User: The target is a bacterial protein annotated "polyketide cyclase / dehydrase and lipid transport": MKFKMTHDFNWPLEKLIPVLAGDEEVLNMEDMPNVSSRKEIERRWEGKKLFKKFEWNVHGQIPQVAQKIIRPEMLNFIEHSVWDNEKYMFDTKIEPHFLKKQITCSTTSRWAKLTEGKSRRQFEGTLEIKIPLIGQLVEGAIIDHLKKNVEKGAVDLKNVFVKKVGPPTE

The starting minibinder, 81 residues long, is: MDFFSFQFGQSFFFYFFLSPVQKILLSFDDDDEAEDFLEELLEVLEENFDEDDEDDELFMEILRELFREFLRERDEDDDDD

A model of the two together, with the target as the first chain:
């Protein structure tokens, strides 16, 4: 199932690019509820592409009956990402540890100049859950929640831009 | 950085396994229909899952526990009336 979102940012694109190509260490883990750990496995430039790999361990509200069965490592996933510093595109692929055969998730972000003082991110993703009978319903429910969190994440990203670049142009 | 992996981690496990299945079960007016749906789901999963794959067995066990708790909550309400 596919999903799309668009966000506008009141900064010149040229000022945002170094932040987008930079490291997320400015994110405080204490500001990330439900994240137990985030570990950098790989970071390398290959020409004008930045390749990153992170291992995430998350925790969350799991119903009590499921807590008997679910171990912490089942909530781990690998983030593979590529930033193209020519096209201003982020490509991300999620590799979960649990149900790796059934779950495919990938996203693309495209950054563009709107005006001298404004930028736009076009975000699109695909979530596929290959489980008979319920796969599409599960995809829809997860995507609805993901979209709400990405909207909240856009607000958090603006706060990072204020901190790193300064106040918005308007 | 787009914060997508953070948002994915916040949402992934709760909504993938638990909330959608629970919503489907609650959509049935009749407990027998909900039970028939779960039995069909488990049968189809057993045909499509690898029994040597620990993840597939754990997923089916999680589904069984969710369903037992769903039925138990309905039976307790009926017995208390």
């Amino acid at each position: 199932m596919k999903f799309k979102m668009t966000h506008d940012f009141n900064w010149p694109l040229e000022k945002l690019i170094p932040v987008l190509a930079g490291d997320e260490e400015v994110l405080n883990m204490e500001d990330m509820p439900n994240v137990s750990s985030r570990k950098e496995i790989e970071r390398r430039w290959e020409g004008k592409k930045l390749f990153k790999k992170f291992e995430w361990n998350v925790h969350g509200q799991i119903p009590q009956v499921a807590q008997k069965i679910i171990r912490p490592e089942m909530l781990n996933f690998i983030e593979h990402s590529v930033w193209d510093n020519e096209k201003y595109m982020f490509d991300t692929k999620i590799e979960p540890h649990f149900l790796k055969k059934q779950i495919t998730c990938s996203t693309t972000s495209r950054w563009a100049k709107l005006t001298e003082g404004k930028s736009r991110r076009q975000f699109e993703g695909t979530l596929e859950i290959k489980i008979p009978l319920i796969g599409q319903l599960v995809e829809g429910a997860i995507i609805d929640h993901l979209k709400k969190n990405v909207e909240k994440g856009a607000v958090d990203l603006k706060n990072v831009f204020v901190k790193k670049v300064g106040p918005p142009t308007e | 950085m787009d914060f997508f992996s953070f948002q994915f981690g916040q949402s992934f496990f709760f909504y993938f396994f638990l909330s959608p299945v629970q919503k489907i079960l609650l959509s049935f007016d009749d407990d027998d229909e909900a039970e028939d749906f779960l039995e069909e789901l488990l049968e189809v999963l057993e045909e499509n899952f690898d029994e040597d794959d620990e993840d597939d067995e754990l997923f089916m066990e999680i589904l069984r526990e969710l369903f037992r708790e769903f039925l138990r909550e309905r039976d307790e309400d009926d017995d208390d009336d």

What is the site like?

Expert: It is largely hydrophobic, formed by target strands bearing Trp56, Phe77 and Ile94, a helix bearing Ile142 and Leu146, and loops around Phe98 and Ile131. All structures and binding outcomes here come from computation, not measurement.

User: What does the binder mutation F6K do?

Expert: Phe6 rests against the target's Met32, Val35 and Trp56. The mutant is predicted to bind worse. It cannot be placed reliably, but a charged side chain probably replaces that greasy contact poorly in this setting.

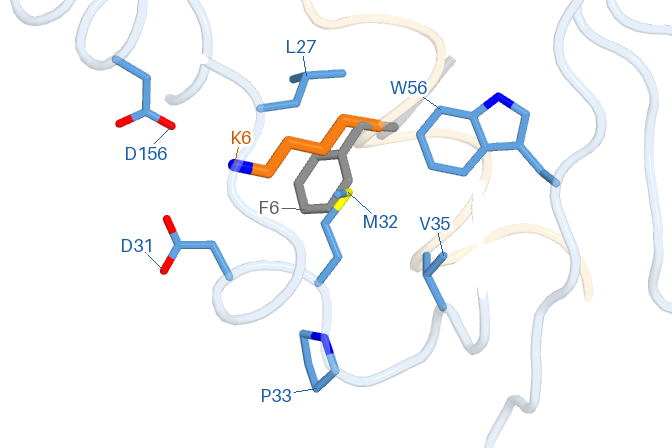
F6K near the target's Met32, Val35 and Trp56, with the old side chain gray, the new one orange and target residues blue. These views use one predicted model apiece and draw its polar contacts as dashes; the text follows the consensus of the predictions, so the two can differ.

User: And D55I?

Expert: Asp55, in binder helix 4, lies against the target's Phe98. The calculation strongly disfavors isoleucine and yields no dependable pose. The contact alone does not explain so large a loss.

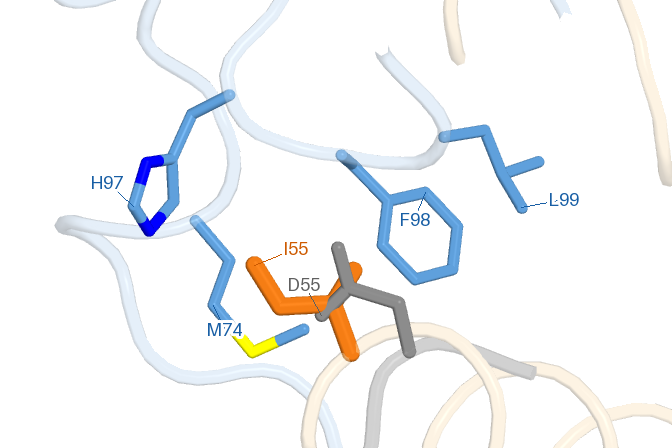
D55I beside the target's Phe98 and Leu99.

User: What about F3W, P20M, D53Y and E54Y together?

Expert: Binder Phe3 touches target Leu27 and Leu157, Pro20 touches target Val138, and Asp53 and Glu54 form salt bridges to target Lys101 and Arg71. The predicted effect is negative, with placement uncertain. Added bulk or lost charge pairs could be responsible, but no mutation can be singled out.

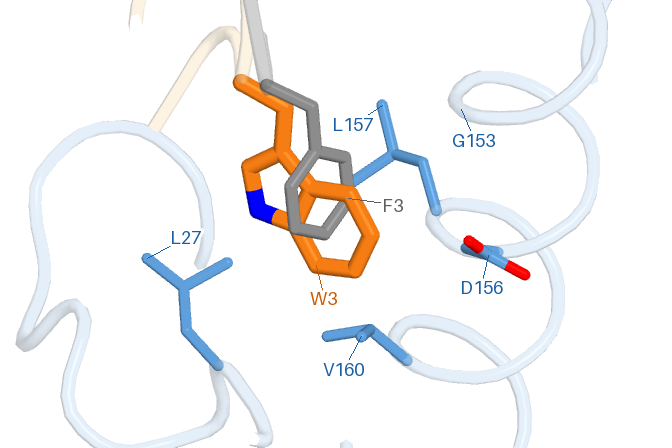
F3W near the target's Leu27 and Leu157.

User: How does E65Q fare?

Expert: Glu65, on helix 4, leans on the target's Ile69. The computed effect is neutral. Glutamine keeps that contact although the pose shifts, suggesting the charge is dispensable. The starting design remains the incumbent, the best so far.

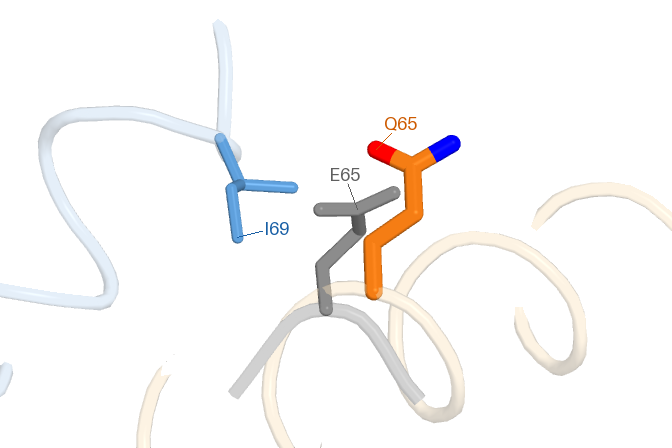
E65Q by the target's Ile69, with the old binder overlaid on the new pose.

User: And Q10R?

Expert: Gln10, in helix 1, hydrogen-bonds to the backbone of the target's Pro33. This mutant is expected to be a weaker binder. Its pose is unresolved; the longer, charged arginine may suit that backbone contact less well.

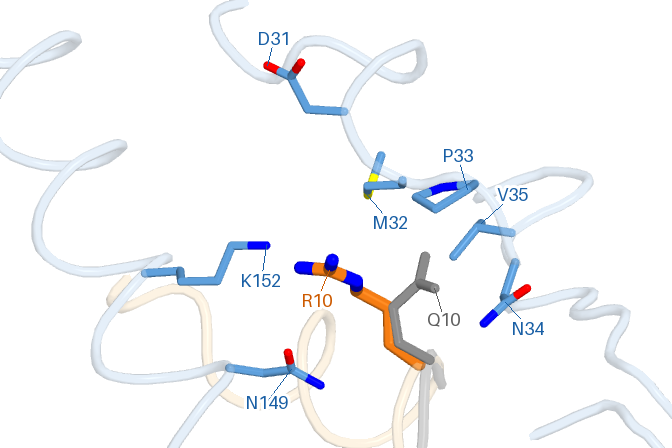
Q10R near the target's Pro33 and Asn34.

User: What happens with S11L, F13R, E65P and E69L?

Expert: Binder Ser11 hydrogen-bonds to target His145 and Asn149, and Phe13 nestles among target Ile62, Ile70, Leu75 and Phe98. Binder Glu65 and Glu69 touch target Ile69 and Val65, respectively. The set is computed to be very unfavorable, with no trustworthy pose. Lost hydrogen bonds, a charge among hydrophobic residues and a proline within a helix are all plausible causes.

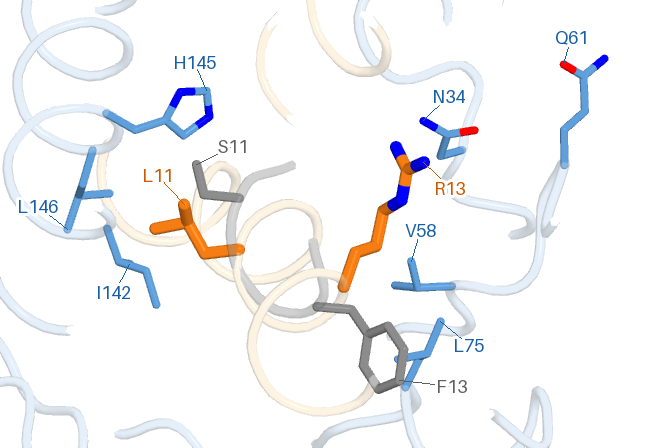
F13R and S11L with the target's Leu75, His145 and Leu146.

User: What about D2E?

Expert: Asp2 touches the target's Phe90, hydrogen-bonds to its Ser109 and pairs with its Arg121. Predicted binding is essentially unchanged. Glutamate keeps the Phe90 contact and salt bridge and hydrogen-bonds to target Trp111 instead, so either acid seems to fit. The incumbent stays.

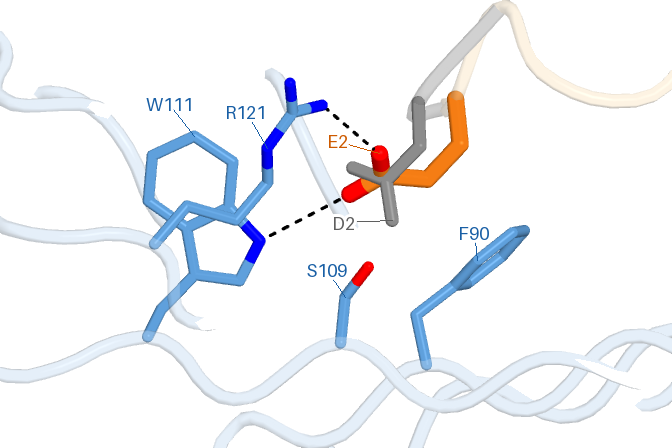
D2E among the target's Phe90, Ser109, Trp111 and Arg121.

User: And S5R, S11K, Y15T and F16M together?

Expert: Binder Ser5 sits against target Trp56, Phe77 and Glu79, while Ser11 and Tyr15 hydrogen-bond to target His145. Binder Phe16 fills a hydrophobic patch including target Leu99, Ile103 and Ile142. The combination is disfavored by the calculation, and its placement is uncertain. Long cations may crowd the serine sites while the lost rings weaken packing, but these effects cannot be separated.

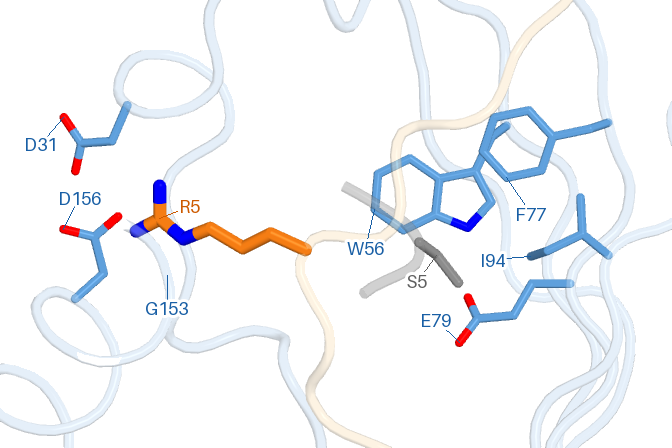
S5R near the target's Trp56, Phe77 and Glu79, with the mutant overlaid on the earlier pose.

User: What does E54Q do?

Expert: Glu54, early in helix 4, forms a salt bridge with the target's Arg71. The mutant is predicted to bind about equally well. Glutamine makes no lasting target contact, so the bridge appears to contribute little.

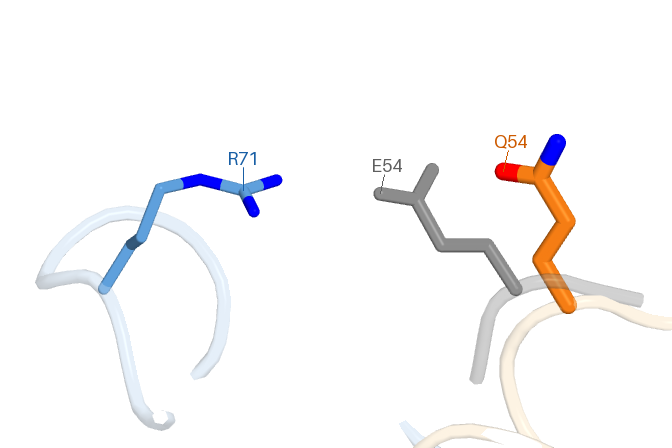
E54Q and the target's Arg71.

User: And E54N?

Expert: This replaces the same partner of target Arg71 with a shorter amide. The predicted effect is neutral. Asparagine also holds no persistent contact, consistent with an exposed charge pair that water can replace. Neither amide is carried forward.

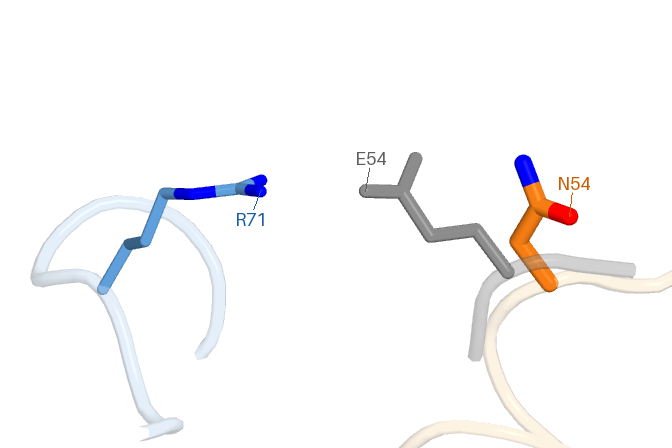
E54N and the target's Arg71.

User: How about D56M?

Expert: Asp56, on helix 4, only grazes the target's Leu99 and Gln102. The mutation is computed to be favorable and gives a new incumbent. Methionine lies against target Gln102 and Ile131, and binder Phe49 gains contact with target Pro132. A flexible, nonpolar chain probably suits this hydrophobic edge better than a short acid.

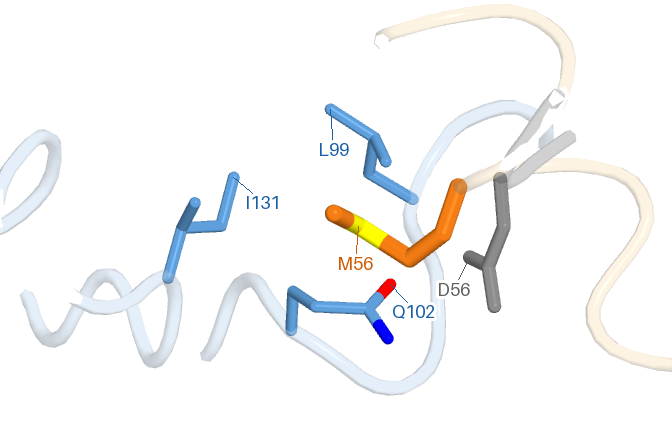
D56M near the target's Leu99, Gln102 and Ile131.

User: What about M56Y?

Expert: Met56 contacts the target's Gln102 and Ile131. The tyrosine mutant is predicted to bind worse, so methionine stays. Tyrosine finds no stable contact, and binder Phe49 loses target Gln102 and Pro132. The rigid ring probably cannot settle where methionine bends to fit.

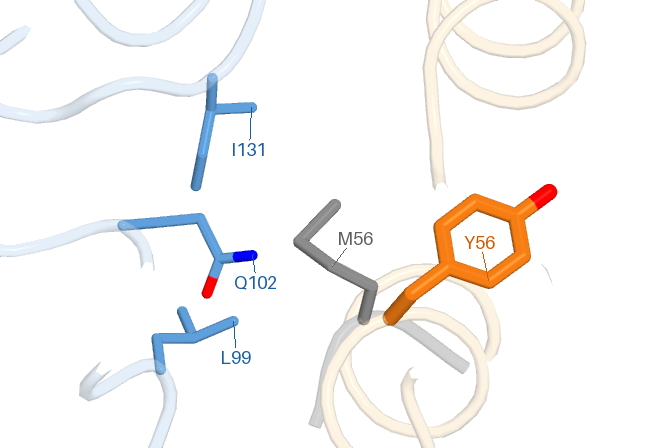
M56Y near the target's Leu99, Gln102 and Ile131.

User: And L41I?

Expert: Leu41, in helix 3, touches the target's Leu133 and Ile134. The calculation is indifferent, and leucine is kept. Isoleucine retains only Ile134, suggesting this loop tolerates some variation in hydrophobic shape.

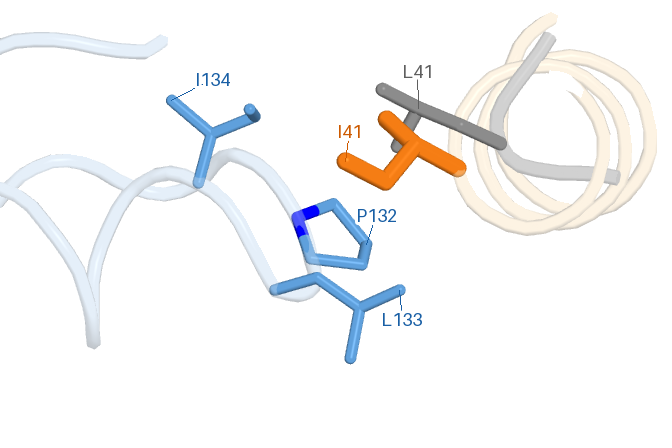
L41I by the target's Pro132, Leu133 and Ile134.

User: What does S5G do?

Expert: Ser5, at the start of helix 1, touches the target's Trp56 and Phe77 and hydrogen-bonds to its Glu79. The mutant is expected to be a stronger binder and becomes the incumbent. Glycine bonds to Glu79 through its backbone, while binder Gln10 gains contacts with target Met32 and Asn149. Removing the side chain may let the helix seat more comfortably.

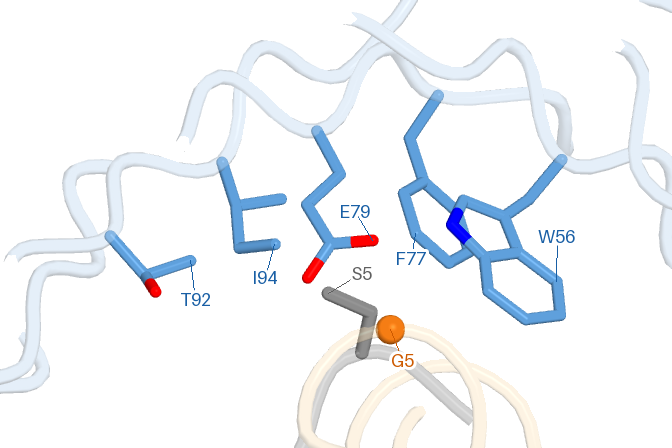
S5G beside the target's Trp56, Phe77 and Glu79.

User: And F6K, Q7Y, F13I and V44A together?

Expert: In the incumbent, Phe6 touches target Met32, Val35 and Trp56; Gln7, target Asn149 and Val150; Phe13, target Asn34; and Val44, target Pro132. The set is favored by the calculation and is carried forward. Lys6 keeps Met32 and forms a salt bridge with target Asp156, while Tyr7 covers target Val150 and Gly153. Ile13 meets target Gln61, and Ala44 retains Pro132.

The new charge pair and aromatic packing may help, but no mutation is isolated. F6K alone is disfavored in the starting design, so here it either suits its changed surroundings or is offset by the other mutations.

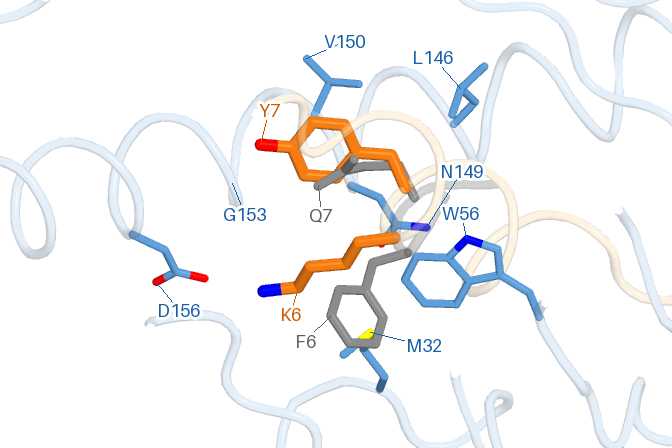
F6K and Q7Y with the target's Met32, Val150, Gly153 and Asp156.

User: Which design is best overall?

Expert: That last mutant, combining G5 and the other changes (S5G, F6K, Q7Y, F13I, V44A and D56M), has a confidently modelled interface and is predicted to bind far better than the start: MDFFGKYFGQSFIFYFFLSPVQKILLSFDDDDEAEDFLEELLEALEENFDEDDEDMELFMEILRELFREFLRERDEDDDDD

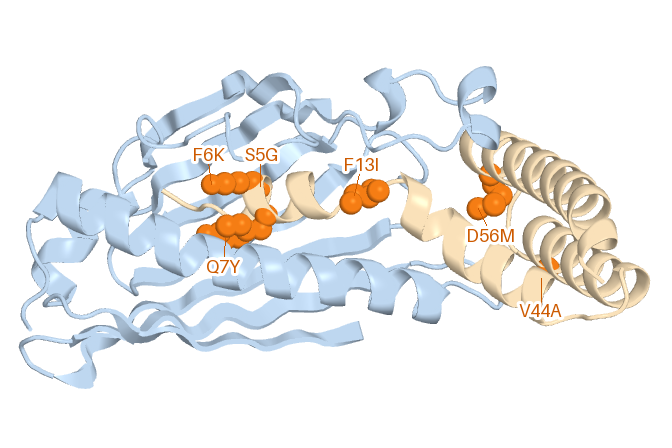
The final complex, with the target pale blue, the binder pale orange and side chains that differ from the start as orange spheres.

User: What does this target want from a binder?

Expert: The predictions favor a broad hydrophobic interface, though many of its positions are never varied alone. Binder Phe3 meets target Leu27 and Leu157, and Phe4 and Phe8 cover target Ile94 and Cys105. Binder Phe14 and Phe17 occupy much of the surface that Phe13 and Phe16 hold at the start, around target Leu75 and Ile103, respectively. Binder Leu58, Phe59 and Ile62 add nonpolar packing from helix 4.

Among the varied binder positions, the predictions favor glycine at 5, flexible methionine at 56, and the Lys6, Tyr7, Ile13 and Ala44 combination. They support keeping Gln10 near the target backbone and Asp55 beside target Phe98 and Leu99. Either acid serves at 2, leucine or isoleucine at 41, and the charges at 54 and 65 appear optional.

They argue against isoleucine at 55, arginine at 10, tyrosine at 56 and lysine at 6 on its own in the starting design. More tentatively, since the evidence comes from combined mutations, they discourage long side chains at 5 and 11 and proline within helix 4.